The target is a DUF2779 domain-containing protein from Campylobacterales.

Target sequence: MTNKIINKTYIKTHTKLIRDYFSALTFPIYYLELSEVKQSEKKCSYFFYSLHIEYEDKSIEHKELDIVDNSDSHLTLAAILCKDIPNNVSILSSNIKMQKQIIKDLAIKYESLSPNLISIYENSKDLHCAFKETKEQF

Starting binder: DLREFLRRKQEFHEYSEDMRRRVLRRAERVVEEAEAADDDDDDDERVEAFEEIVDQIEDQLAELNERMSSVKEIARELLRRL

A model of the two together, with the target as the first chain:
């Protein structure tokens, strides 16, 4: 009896979490993967940028940019993010920590782009959160 | 090696697109199966099946992260040589 009740509650709660996560999304859905590799000796960075845009009809648009640049790579990335990603859209990532830090640093550095970059930062969600219920302690 | 870097990037992009399509489809399936189950079904078996699907989704997301790390590893080596 108790195991059956606990199991039903677990499935129902977890199912609701998954449903609520995805029902809060609006099409088009922006899947962003952004990462930086820094070379301290040469003070340059490689930015890995991959964006997939999924539309309601299930079509997908892909954009990428590889920036290995000595002088303007950060501004170029900030401008491309703002060009490619509108304000107030659903943005998903599979590992969001480094991505949000990069966007935050760009928003601080480039004040004129800051409102759009802050929107991207705030609307970015981790895909893992849809499927992994946070269990404190366990 | 530049050729290996380009290959790993292309594989990442292809995996990323396919994984994202699958994640949405699997999420829909998980919800549909949970809602269709009868109250008299074997709840232990249902929980195990549910957890297995969720674990598979999590493994797919972890694999994407591993592929990103692999691209970053070779990118770091290329930058070191420049």
């Amino acid at each position: 009896m108790t195991n059956k009740i606990i199991n039903k509650t677990y499935i129902k709660t977890h199912t609701k979490l998954i449903r609520d996560y995805f029902s809060a999304l609006t099409f088009p859905i922006y899947y962003l993967e952004l990462s930086e590799v820094k070379q301290s000796e040469k003070k340059c960075s490689y930015f890995f940028y991959s964006l997939h845009i999924e539309y309601e009809d299930k079509s997908i648009e892909h954009k990428e940019l590889d920036i290995v640049d000595n002088s303007d790579s950060h501004l170029t990335l900030a401008a491309i993010l703002c060009k490619d990603i509108p304000n107030n859209v659903s943005i998903l990532s599979s590992n969001i920590k480094m991505q949000k830090q990069i966007i935050k640093d760009l928003a601080i550095k480039y004040e004129s782009l800051s409102p759009n970059l802050i929107s991207i930062y705030e609307n970015s969600k981790d895909l893992h959160c849809a499927f992994k219920e946070t269990k404190e302690q366990f | 090696d530049l050729r290996e870097f380009l290959r790993r990037k292309q594989e990442f992009h292809e995996y990323s697109e396919d994984m994202r399509r699958r994640v949405l489809r699997r999420a829909e399936r998980v919800v549909e199966e949970a809602e269709a189950a009868d109250d008299d079904d074997d709840d232990d078996e249902r929980v195990e099946a549910f957890e297995e699907i969720v674990d598979q989704i999590e493994d797919q997301l972890a694999e994407l992260n591993e592929r990103m790390s692999s691209v970053k590893e070779i990118a770091r080596e290329l930058l070191r040589r420049l």

Every structure and outcome here is a model's prediction, not an experimental measurement.

## Mutant 1: M68R

M68, on the binder's second helix, rests against the target's F48. If M68R is tested, it should come out ahead of the starting design, so it becomes the running best.

Arginine keeps the F48 contact, forms a salt bridge with the target's E33, hydrogen-bonds to S35 and reaches N95. The gain probably comes from a larger side chain covering more of this partly aromatic, partly polar patch.

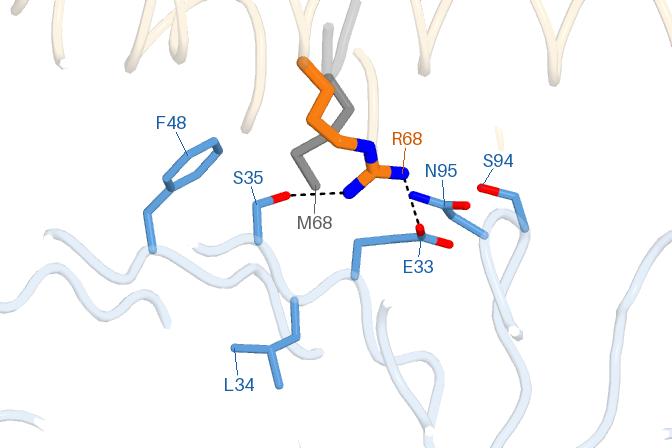
M68R beside target E33, S35, F48 and N95, with the old side chain gray, the new one orange and target residues blue. Throughout, dashed lines are the polar contacts of just the one model drawn; the text follows the consensus of the predictions, so the two can differ.

## Mutant 2: E17F

E17, on the binder's first helix, lies against the target's H52. E17F improves predicted binding by a large margin and joins M68R in the running best.

The new ring touches the target's Y31 and I60 as well as H52. These strand residues offer an aromatic and greasy surface, which plausibly suits phenylalanine much better than a carboxylate that is costly to take out of water.

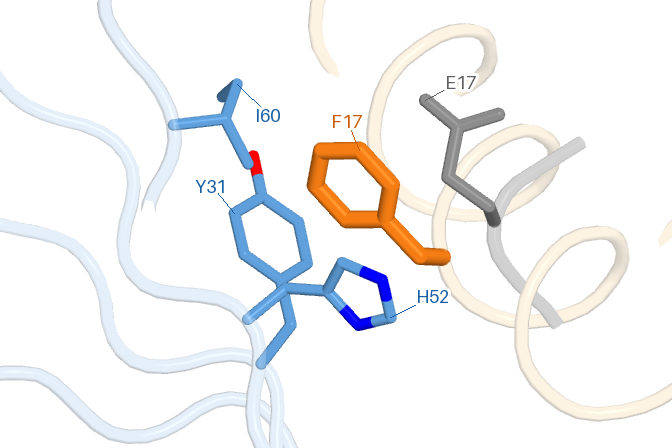
E17F with target Y31, H52 and I60.

## Mutant 3: L79F

Near the end of the second helix, L79 contacts the target's V37, Q39 and C44. Consider L79F, which tends to leave predicted binding alone. Leucine stays.

Phenylalanine leans on the target's Y46 instead, apparently trading one patch of packing for another of similar worth.

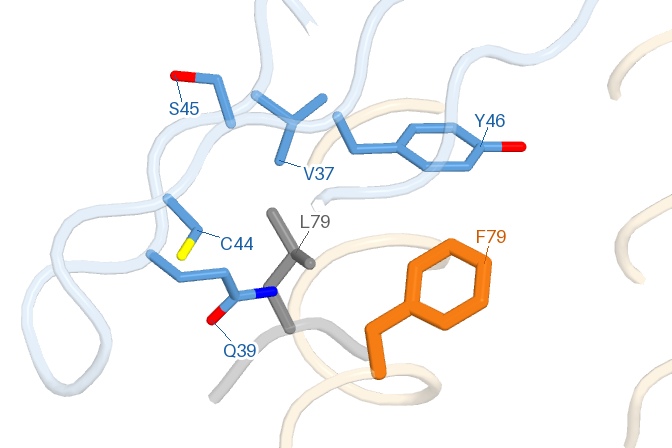
L79F with target V37, Q39, C44 and Y46.

## Mutant 4: D41G and F50Y

The binder's D41 sits in the loop between its helices, with no lasting target contact, while F50 in the second helix meets the target's Y10 and H14. With D41G and F50Y, the binder is expected to bind just as tightly, and neither is kept.

Glycine also stays clear of the target. Tyrosine holds the old contacts and adds the target's I18, so the site seems to accept either ring.

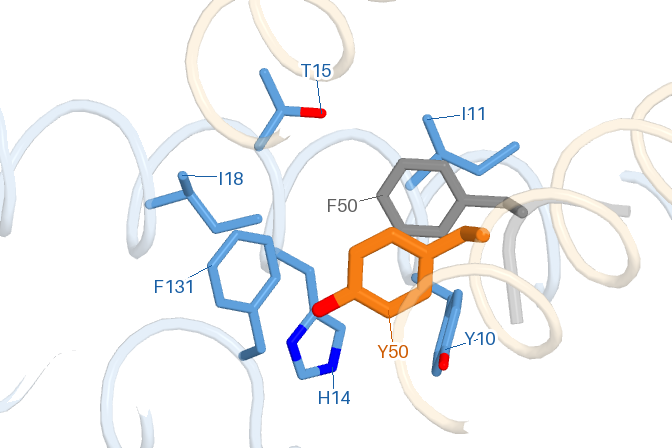
F50Y with target Y10, H14 and I18.

## Mutant 5: D43E

The binder's loop residue D43 only grazes the target's N7. D43E likely leaves complex formation unaffected, and the running best stands.

The longer side chain reaches the target's K4 and K8 without forming a steady salt bridge. Contacts between such flexible, charged groups may be worth little.

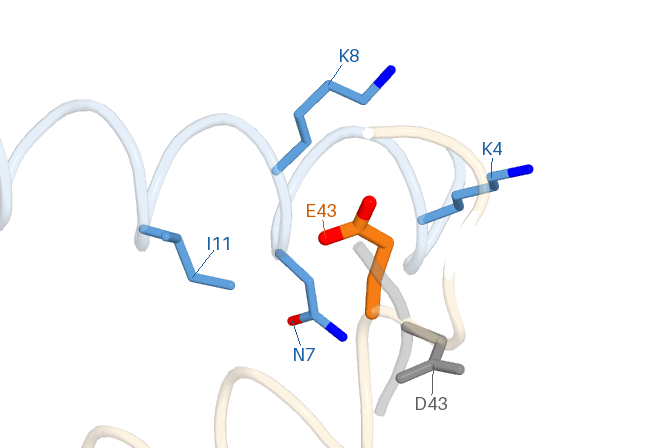
D43E with target K4, N7 and K8.

## Mutant 6: R25K and R80K

R25, in the first helix, brushes the target's E54. R80, in the second, touches the target's Q39 and makes a backbone hydrogen bond with K42. The pair R25K and R80K is likely a wash, so both arginines remain.

Neither lysine holds a steady contact, which suggests the original ones contribute little, though changes elsewhere could mask a cost.

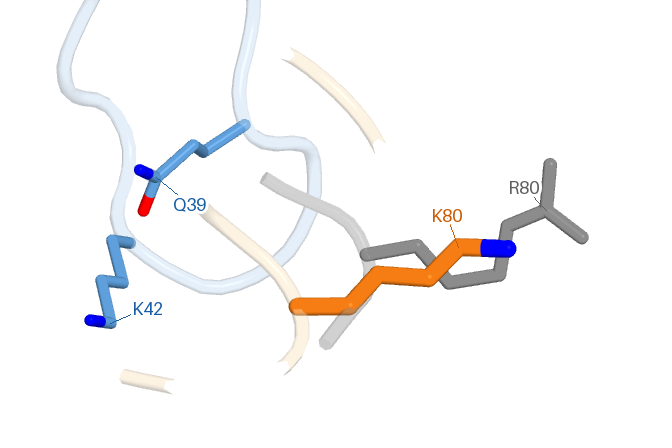
R80K with target Q39 and K42.

## Mutant 7: F50Y

Here F50Y comes alone, again replacing the ring that meets the target's Y10 and H14. If tested, it should come out level with the running best, which keeps phenylalanine.

This time tyrosine sits against the target's I11, H14 and T15 and hydrogen-bonds to H14. That bond may only repay the water the hydroxyl gives up.

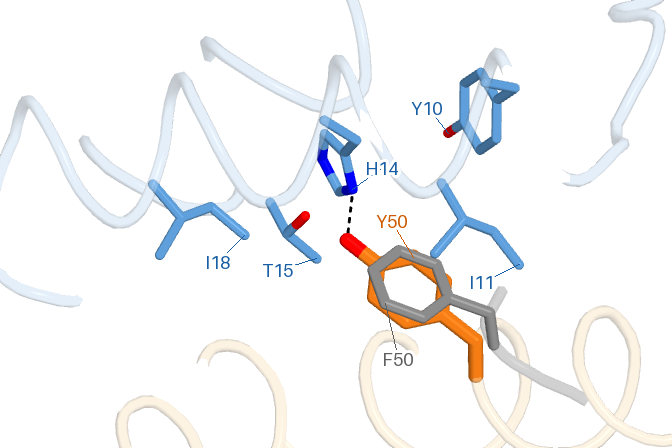
F50Y with target Y10, I11, H14 and T15.

## Mutant 8: D55K and E58D

In the second helix, D55 has no regular partner, and E58 skims the target's H128, F131 and K132. Together, D55K and E58D have no effect on predicted binding and are dropped.

Lysine finds no partner either, while aspartate hydrogen-bonds to the target's H128. The binder also loses its R20 salt bridge to the target's E33, so gains and losses may cancel.

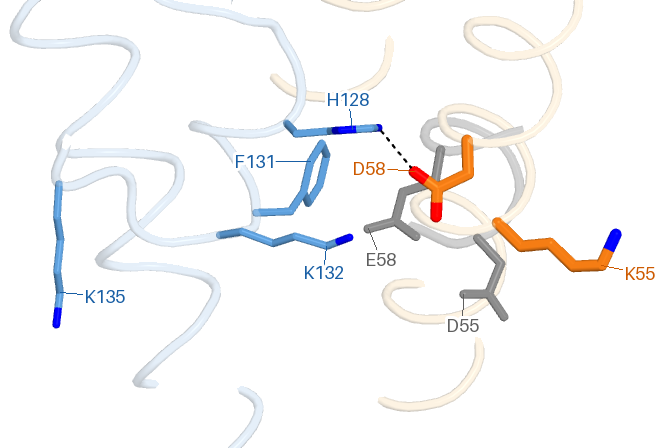
E58D and D55K with target H128, F131 and K132.

## Mutant 9: V54L and R68F

The binder's V54 touches the target's F131. In the running best, its R68 pairs with the target's E33, hydrogen-bonds to S94 and touches N95. Consider V54L with R68F, which together tend to leave predicted binding where it is. Neither is adopted.

Leucine stays on F131, and phenylalanine covers the target's E33, S35 and F48. Losing the salt bridge at no net cost hints that coverage matters as much as charge at 68, although V54L could be compensating.

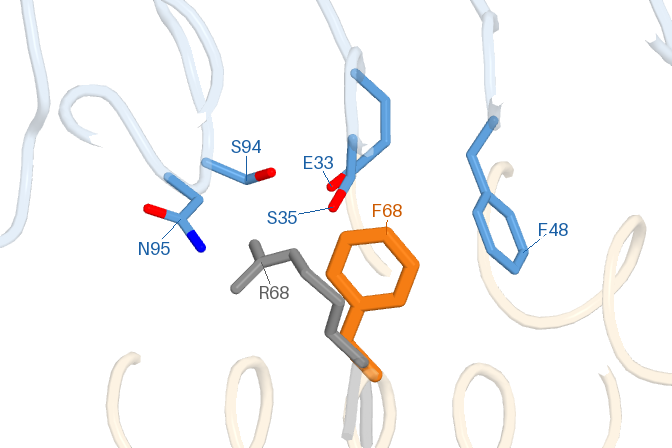
R68F with target E33, S35, F48, S94 and N95.

## Mutant 10: L79M

This swap returns to the leucine lying on the target's V37, Q39 and C44. With L79M, the binder is expected to bind about as tightly, so nothing changes.

Methionine keeps Q39 and picks up the target's Y46. With three hydrophobic side chains faring alike, this spot looks tolerant of shape.

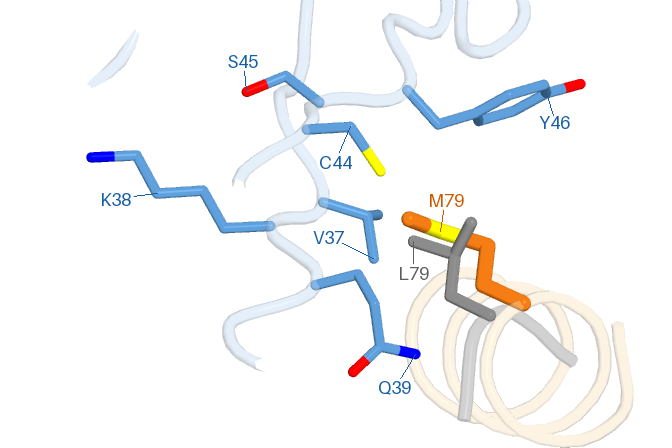
L79M with target V37, Q39, C44 and Y46.

## Mutant 11: Q10R

Q10, on the first helix, makes no consistent contact with the target. Q10R likely leaves complex formation unchanged and is not carried forward.

Arginine does not engage the target either, so its charge presumably has little to act on.

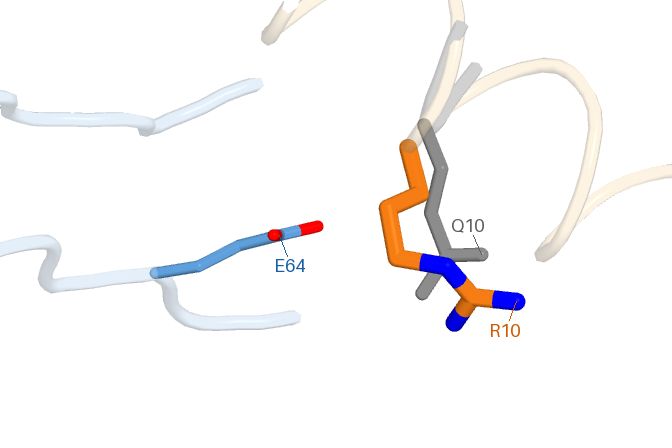
Q10R with target E64.

## Mutant 12: A62G

A62, in the second helix, is just within reach of the target's H128. A62G is likely a wash, and alanine stays.

Glycine is equally marginal there, suggesting that the methyl group does little for the interface.

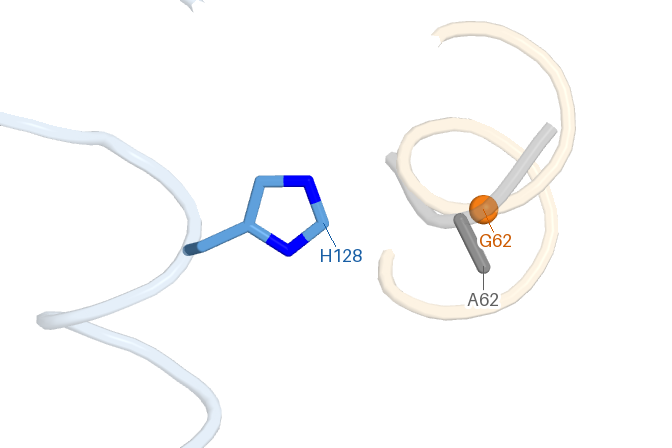
A62G with target H128.

## Mutant 13: V47R

Early in the second helix, V47 nestles against the target's N7, Y10 and I11. If V47R is tested, it should finish even with the running best, which retains valine.

Arginine keeps these neighbors and adds a hydrogen bond to N7. Its hydrocarbon stem probably stands in for valine, while the polar tip brings no net benefit.

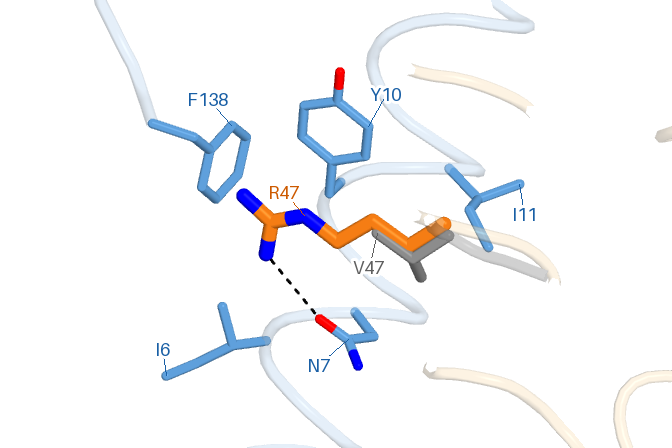
V47R with target N7, Y10 and I11.

## Mutant 14: H13K and K72V

H13, on the first helix, touches the target's E33 and S50 and hydrogen-bonds to E64. K72, on the second, spans the target's S35, V37 and F48. H13K with K72V makes no difference to predicted binding, and both are set aside.

The new lysine forms salt bridges with the target's E64 and D66, but the binder's K9 loses its own to E64, and valine retains only V37. The pair may simply redistribute contacts.

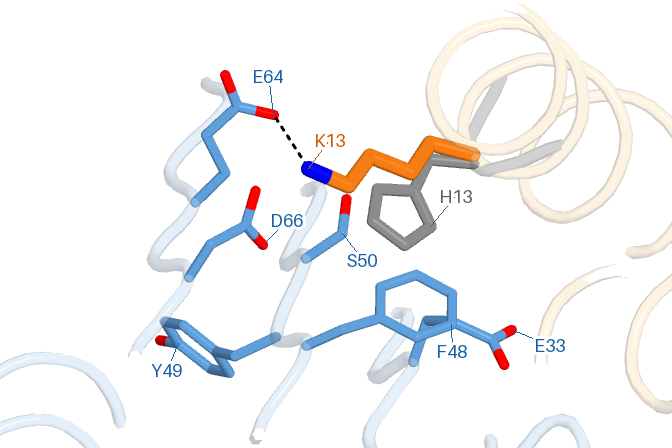
H13K with target E33, S50, E64 and D66.

## Mutant 15: V54M and N65D

Along the second helix, V54 rests on the target's F131, and N65 sits at the fringe of S94 and H128. Consider V54M with N65D, which together tend to improve predicted binding. Both enter the running best.

Methionine packs against the target's I18, and aspartate hydrogen-bonds to H128. A longer nonpolar reach or a charged acceptor for histidine could each help, but neither swap appears alone, so the credit cannot be divided.

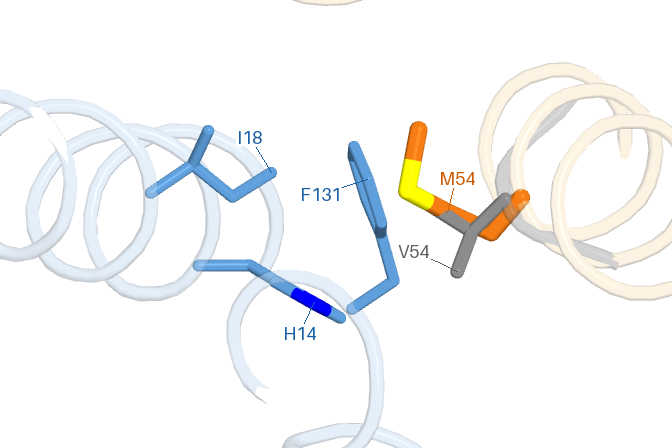
V54M with target H14, I18 and F131.

## Mutant 16: E58H

The binder's E58 now makes only glancing contact with the target's F131. With E58H, the binder is expected to bind just as tightly, so glutamate remains.

Histidine lies against F131 and hydrogen-bonds to its backbone. The contacts do not explain why this brings no gain.

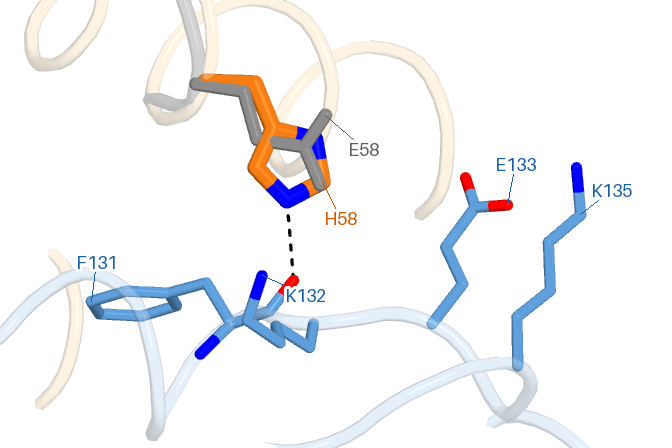
E58H with target F131 and K132.

## The overall best

The best design is mutant 15, carrying E17F, V54M, N65D and M68R. It is predicted to bind far better than the start, with a confidently modelled interface.

Final binder: DLREFLRRKQEFHEYSFDMRRRVLRRAERVVEEAEAADDDDDDDERVEAFEEIMDQIEDQLAELDERRSSVKEIARELLRRL

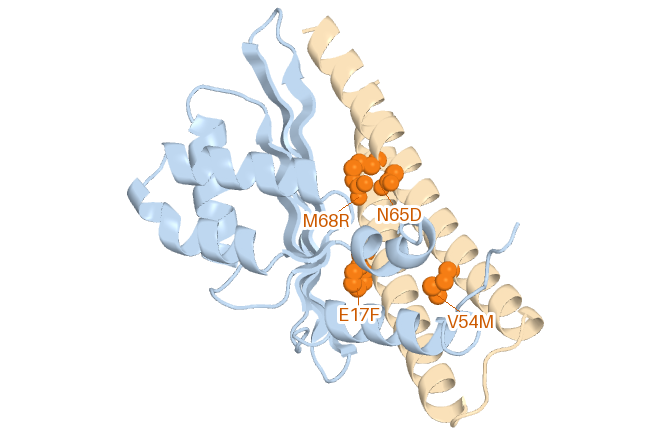
The final complex, with the target pale blue, the binder pale orange and side chains that differ from the start as orange spheres.

## What this target wants

The predictions most strongly favor an aromatic ring over glutamate at binder position 17, against the target's Y31, H52 and I60. At 68 they favor a large side chain that reaches the target's E33. Arginine beats methionine, and phenylalanine may serve too. They also favor methionine at 54, on the target's I18, together with aspartate at 65, bonded to H128.

Much of the remaining modelled interface is nonpolar packing. The binder's F5, V71 and A75 meet the target's F48, while its V23, A27 and I57 gather around F131. Its F50 and V31 cover the target helix running from Y10 to R19. Either phenylalanine or tyrosine fits at 50, and several hydrophobic side chains fit at 79. Salt bridges add to this, joining binder K9 to target E64 and D66, binder R20 to target E33, and binder E35 to target R19, though none is probed on its own.

No mutant is predicted to be clearly worse than its running best, so the cautions are mostly about wasted effort. Avoid returning to glutamate at 17, and expect little from the loop or from positions that hardly meet the target, such as 10, 25, 55 and 62. Nor should an extra hydrogen bond be taken as a gain, since new ones at 47, 50 and 58 leave predicted binding unchanged.